Client: Here is the target, a prophage protein or possibly one domain of it: MSTPLKMELLIDGKKQTFTESFIPAGRILDALDLIETDNSDRKLRDVFEERVAFLAKVFTNPLATTEAIWNGFNAIDFDDRTFAIICKVAGVNPKKLQMATTPE

And here is the starting binder, a nanobody: QVQLVESGGGLVQAGGSLRLSCAASGIDISFYDMAWYRQDPGKQRALVARITKDEEIDYDDSVKGRFTISRDNAKNTVHLQMNSLKPEDTAVYYCNAFRISVFLKYWGQGTQVTVSS

The predicted pose of the binder on its target:
Amino acid sequence: MSTPLKMELLIDGKKQTFTESFIPAGRILDALDLIETDNSDRKLRDVFEERVAFLAKVFTNPLATTEAIWNGFNAIDFDDRTFAIICKVAGVNPKKLQMATTPE
Amino acid sequence: QVQLVESGGGLVQAGGSLRLSCAASGIDISFYDMAWYRQDPGKQRALVARITKDEEIDYDDSVKGRFTISRDNAKNTVHLQMNSLKPEDTAVYYCNAFRISVFLKYWGQGTQVTVSS
């Protein structure tokens, strides 16, 4: 009883929801790479570009292009909303990740 | 050049209070979950208090009701009000900033808190 994966974008002033009910298991590995990579030595721009590329790969509708994703999210909640989608693909609870992060 | 600088530690008698401060530079803490950890000699750092960027707060059970974490995003600072201090609260306290979505984390150099009986 899993919830289908969804991504809502604003396209031409209208909300459009993209849904995926089948996601190849290989996307779990891609999502984990995004979640588990220490980005301290990287530009945040490059991190977000990888995230958008991942989303365009997961959502197979031809309208879910990288351009549509960049333009369709509010910049203020882009990080939180796209991270939530990545975590859902990986089967990871973001609060559990925060609690498991220790200094060692 | 991200820097977290702790202050406000020191020596205090049991039952007393201290207020720890953490001043951040090189990041905007409004994007970060902020926390205080403690370290005892020979042990790993342990969570004392956490306040998320959405202001959800979590305390270790041993400090609940005595310590209060707070953040001031406009001043880029985080505080730990430590009341009813006990000798077992003696430790080095570290400020931590963590942005889980992009896995960025930073640590301060620590401030010593010593509680005498």

Where do they meet?

Consultant: The binder's CDR3 lies against target helix residues L44, F48, R51, D79 and F83 and the loop at T37 to N39. CDR2 reaches target D80, K95 and M99, and the framework meets target P103. Numbering runs sequentially along each chain, with no antibody scheme. All structures and binding changes here are computed by a model, not measured.

Client: Binder S101 in CDR3 hydrogen-bonds to target D79, bonds through its backbone to R51, and rests against F83. Is S101W likely to make the binder stickier?

Consultant: No, likely less sticky. No reliable pose emerges. Tryptophan is probably too bulky for this polar spot.

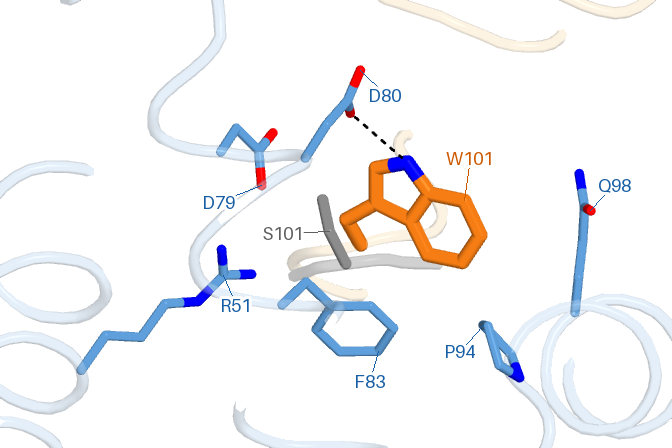
S101W near target R51, D79 and F83, with the old side chain gray, the new one orange and target residues blue. The close-ups each come from a single predicted structure, whose polar contacts are dashed; the description keeps to bonds found in a majority of the models.

Client: Binder F103 in CDR3 lies against target T37 and D38. What is the expected effect of F103I?

Consultant: It is expected to diminish binding, and its placement is uncertain. Branching close to the backbone may fit poorly beside this target loop.

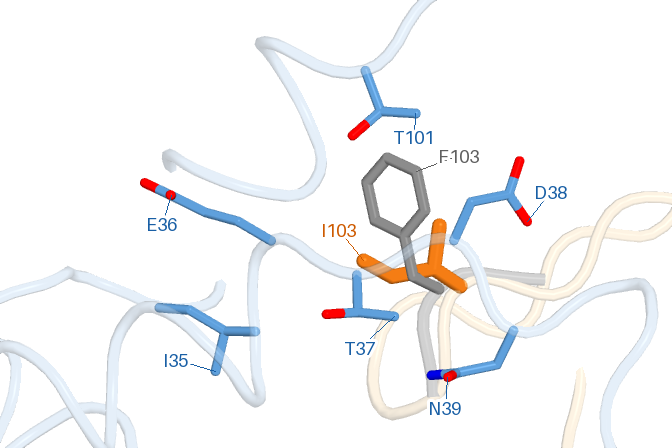
F103I beside target T37, D38 and N39.

Client: Rate F103G, which removes that ring from T37 and D38: helps, hurts, or neutral?

Consultant: It is predicted to help, and becomes the running best. G103 forms a backbone-to-backbone hydrogen bond with target N39, and binder K105 gains one from its backbone to target S40. Glycine probably lets the loops draw together.

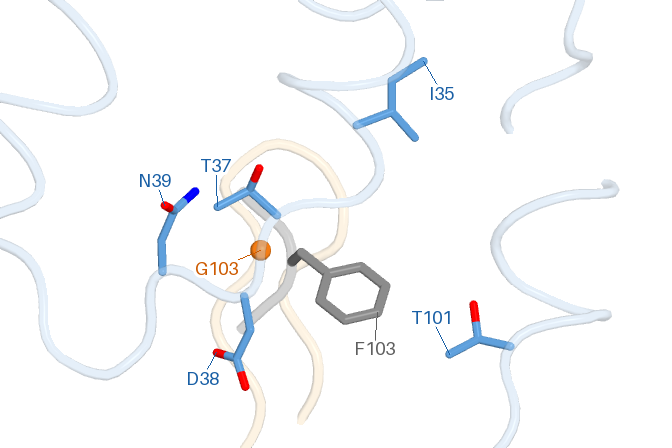
F103G beside target T37, D38 and N39.

Client: Binder R99 in CDR3 forms a salt bridge with target D79. Would R99W be a gain or a loss?

Consultant: Neither, as modelled, so it is left out. Tryptophan hydrogen-bonds to D79 and leans on target L44, while binder E56 loses its salt bridge to target K95. These effects may cancel.

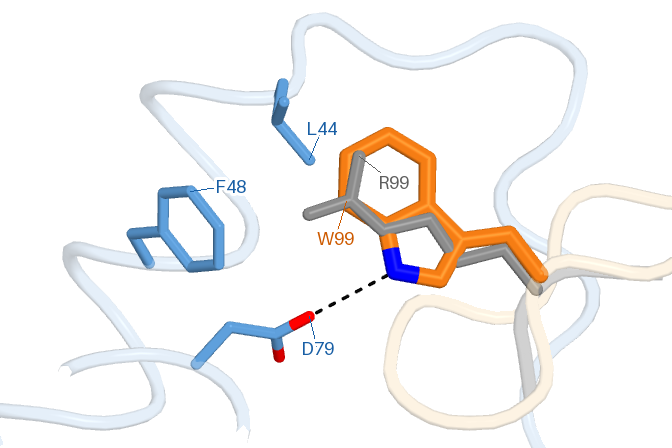
R99W with target L44, F48 and D79.

Client: Binder K53 in CDR2 pairs with target D80, F98 in CDR3 grazes target T101, and R99 pairs with D79. Is K53D+F98W+R99K likely to be stickier?

Consultant: No, likely less sticky, with no dependable pose. An aspartate facing D80 could be repelled, but this variant cannot separate the changes.

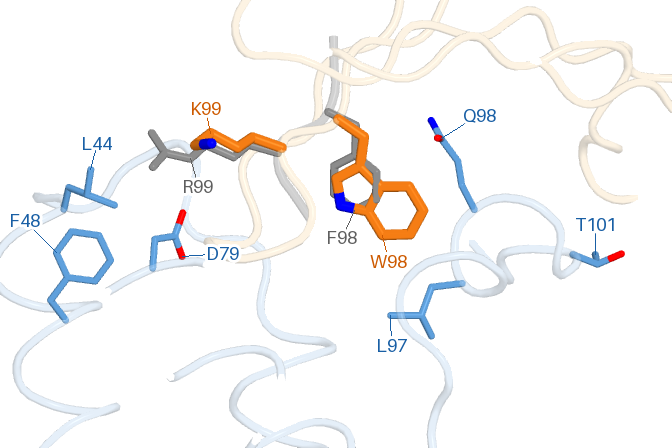
R99K and F98W with target L44, D79, Q98 and T101.

Client: What should I expect from E56P+D58Q+R99V? In CDR2, E56 pairs with target K95 and D58 brushes target M99, while R99 holds D79.

Consultant: Expect greatly diminished binding. The complex is unresolved. Proline and valine cannot keep those salt bridges, though no single change can be blamed.

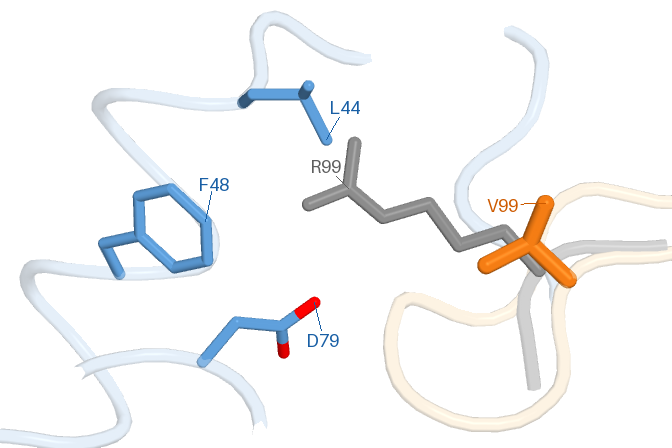
R99V with target L44, F48 and D79.

Client: Rate S101R, replacing the serine that meets target R51, D79 and F83.

Consultant: It hurts badly in the prediction, which finds no convincing pose. Arginine could pair with D79 in principle, but is probably too long and brings positive charge near R51.

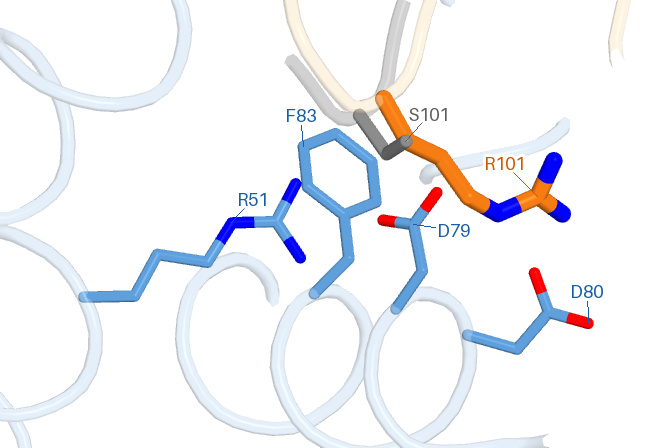
S101R with target R51, D79, D80 and F83.

Client: Would R99L, at the salt bridge to target D79, be a gain or a loss?

Consultant: A large predicted loss, without a trustworthy pose. Arginine and tryptophan can both donate a hydrogen bond to D79, and leucine cannot, which may be the difference.

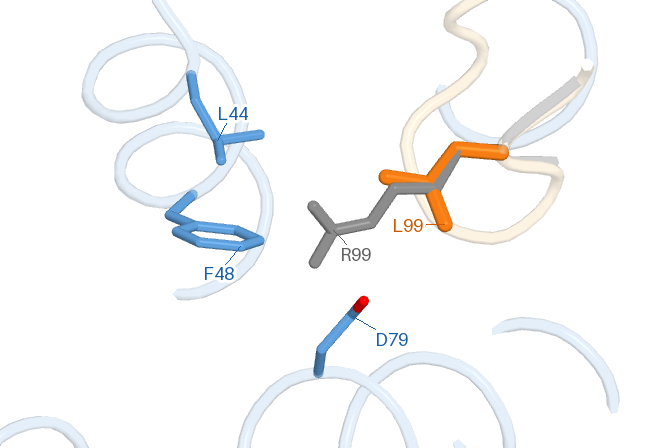
R99L with target L44, F48 and D79.

Client: Is S101G likely to be stickier? It removes the hydroxyl that bonds to target D79.

Consultant: No, likely far less sticky, and the binder finds no clear position. Smallness alone seems insufficient, so the hydroxyl probably matters.

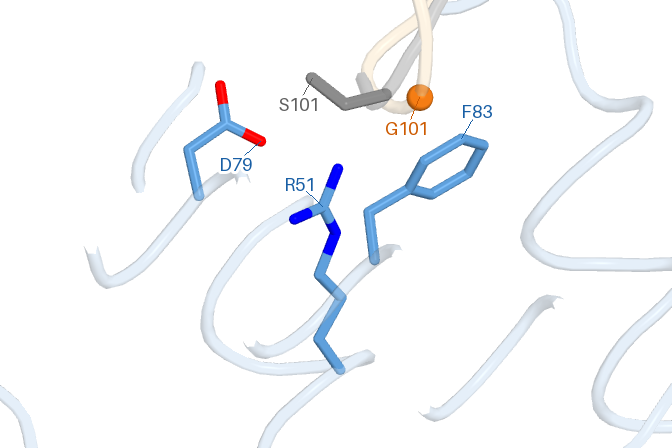
S101G with target R51, D79 and F83.

Client: Binder T52 in CDR2 only skims target Q98. What is the expected effect of T52E?

Consultant: Essentially none is expected, so T52 stays. E52 and binder D54 both gain salt bridges to target K95, but binder D33 loses its packing on Q98 and binder R50 its bond to Q98's backbone. It looks like an even trade.

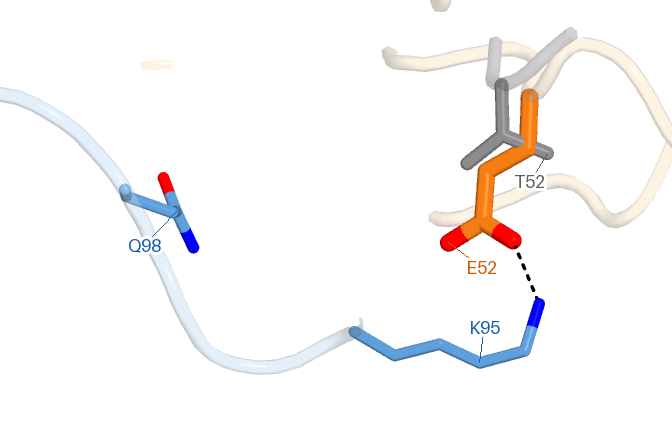
T52E with target K95 and Q98.

Client: Rate G103L, where the glycine's backbone bonds to target N39.

Consultant: It is predicted to hurt badly, and no firm pose appears. A side chain probably obstructs the close backbone approach. Why the original phenylalanine is tolerated better than isoleucine remains unclear.

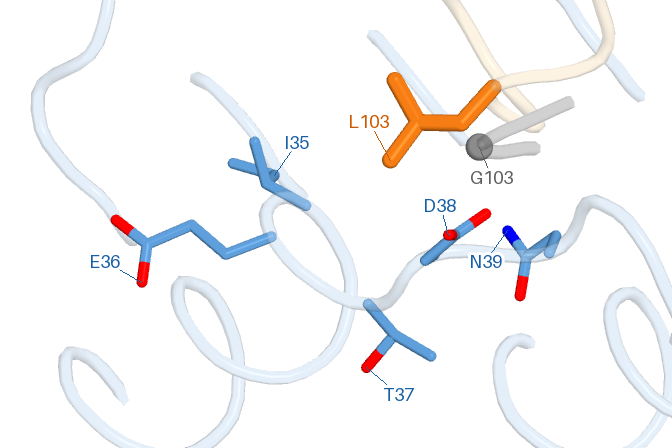
G103L beside target T37, D38 and N39.

Client: Would S101I be a gain or a loss, given the serine's contacts with target R51, D79 and F83?

Consultant: A large loss by prediction, with the pose in doubt. Isoleucine adds bulk and cannot bond to D79 through its side chain. Together, the variants here suggest a need for both small size and a hydrogen-bond donor.

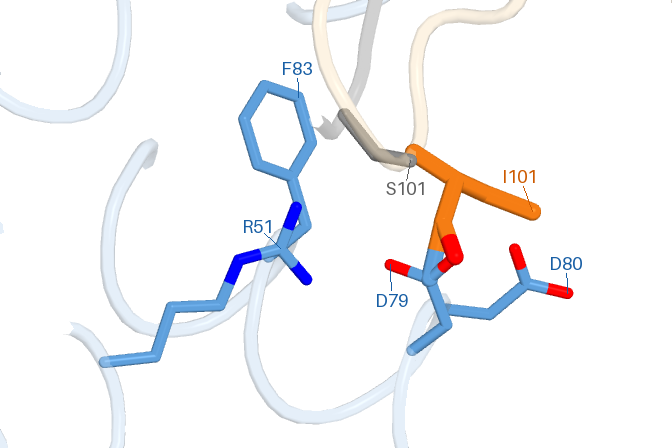
S101I with target R51, D79, D80 and F83.

Client: Binder L104 in CDR3 rests on target N39. Is L104R likely to be stickier?

Consultant: Yes, likely stickier, and it joins F103G in the running best. Arginine lies along target N39 and S40 and hydrogen-bonds to the backbone of target R42. Binder Y106 also settles against S40 and bonds to its backbone. A long side chain with a polar tip seems to suit this loop's exposed backbone.

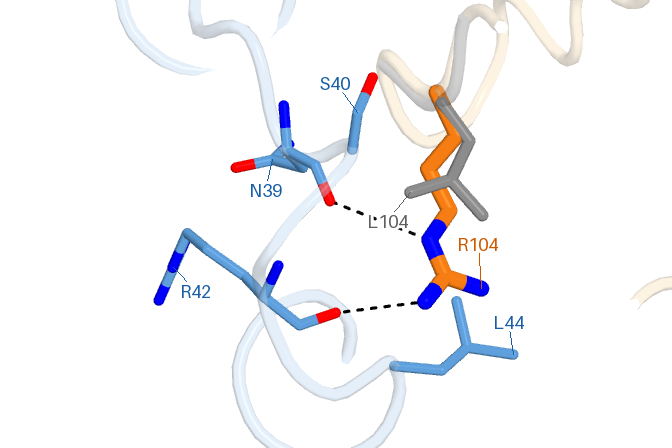
L104R with target N39, S40, R42 and L44.

Client: What is the expected effect of E56D, shortening the acid that pairs with target K95?

Consultant: No real effect is expected, and E56 stays. Aspartate makes no lasting target contact, so that salt bridge appears dispensable.

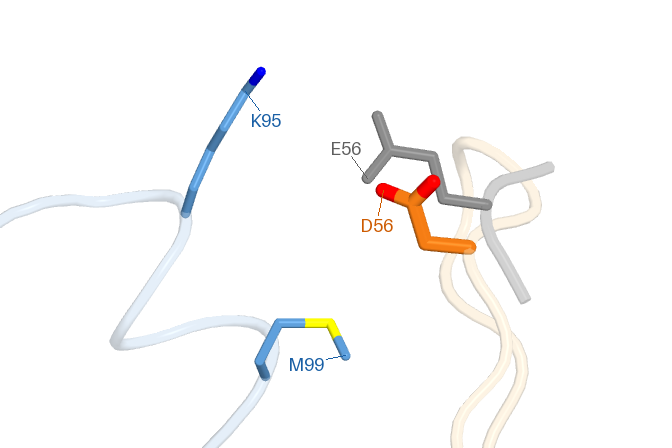
E56D with target K95 and M99.

Client: Rate R99W with R104 now present. R99 still pairs with target D79.

Consultant: Neutral in the model, so the running best is unchanged. Tryptophan again touches target L44 and bonds to D79, and binder R50 gains packing on target Q98. These contacts seem only to replace the salt bridge's contribution.

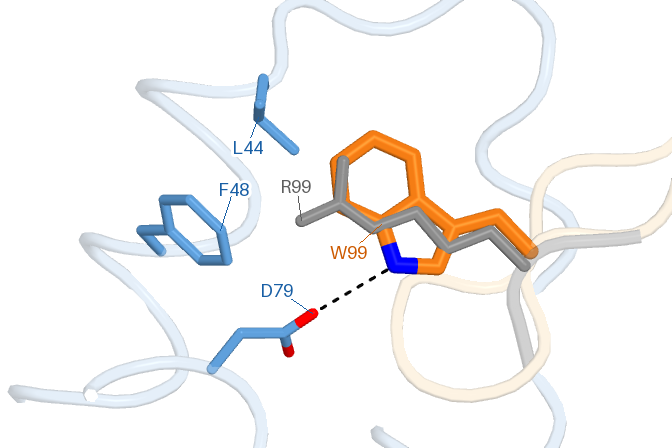
R99W with target L44, F48 and D79.

Client: Binder I100 in CDR3 sits against target F83, L97 and Q98. Would I100T be a gain or a loss?

Consultant: Neither is predicted, and I100 stays. Threonine keeps the same partners, and binder R50 gains a bond to target M99's backbone. A similar branched shape probably preserves the fit.

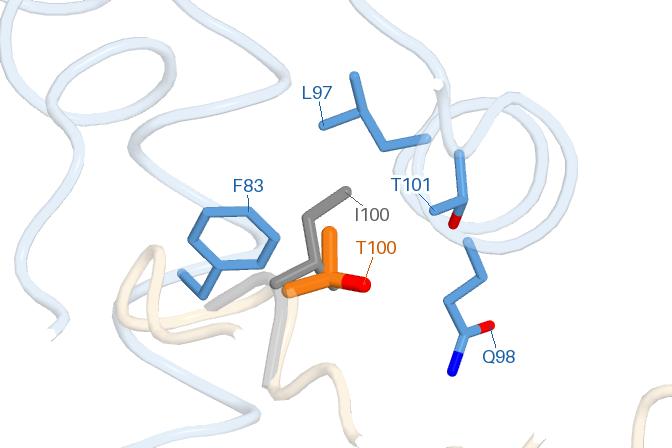
I100T with target F83, L97 and Q98.

Client: Binder E55 in CDR2 has no stable target partner, R99 pairs with D79, and I100 touches F83, L97 and Q98. Is E55G+R99W+I100F likely to be stickier?

Consultant: Yes, likely stickier, and all these changes enter the running best. G55 stays out of contact, W99 meets L44 and D79 as before, and F100 lies against target F83, P94 and Q98. Binder L47 reaches target T101, and binder R50 bonds to the backbones of target M99 and A100, while binder V102 loses touch with target V47.

The phenyl ring may fill its largely nonpolar patch better. However, R99W alone is predicted neutral and neither other change is isolated, so the credit belongs to the combination.

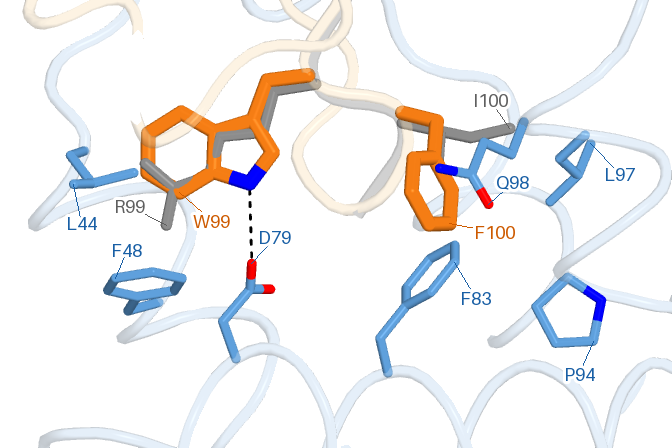
I100F and R99W with target L44, D79, F83, P94 and Q98.

Client: Which design is best overall?

Consultant: The one carrying E55G+R99W+I100F+F103G+L104R. It is predicted to bind far better than the start, with a confidently modelled interface, though real binding is unknown. Its sequence is: QVQLVESGGGLVQAGGSLRLSCAASGIDISFYDMAWYRQDPGKQRALVARITKDGEIDYDDSVKGRFTISRDNAKNTVHLQMNSLKPEDTAVYYCNAFWFSVGRKYWGQGTQVTVSS

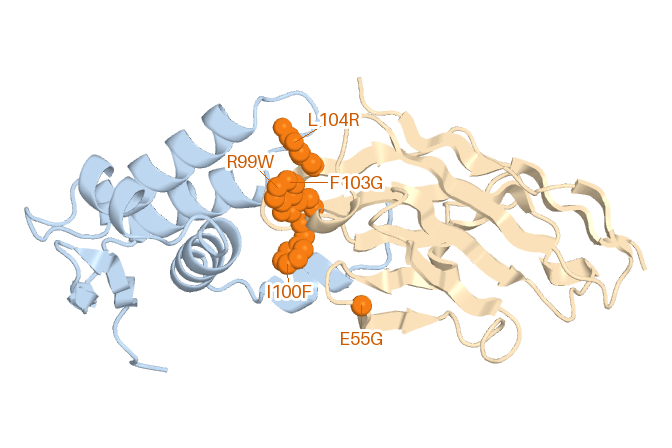
The whole final complex, with the target pale blue, the binder pale orange and side chains that differ from the start as orange spheres.

Client: What does this target want from a binder?

Consultant: The predictions favor an interface centered on CDR3. Target D79 is best met by serine at binder 101 and a large hydrogen-bond donor, arginine or tryptophan, at 99. Binder V102 covers target L44 and F48. Binder 100, against target F83, accepts isoleucine or threonine, and phenylalanine in the best combination. Along the target's N39 to R42 loop, the predictions favor glycine at binder 103 for backbone pairing and arginine at 104 for reach.

Around that core, the best design keeps binder K53 against target D80, binder R50 on the backbone of target M99 and A100, and framework packing on target P103. Extra salt bridges to target K95 bring no predicted net benefit. The predictions argue against bulky residues or glycine at binder 101, leucine or isoleucine at 103, and an aliphatic side chain at 99 that leaves D79 without that partner.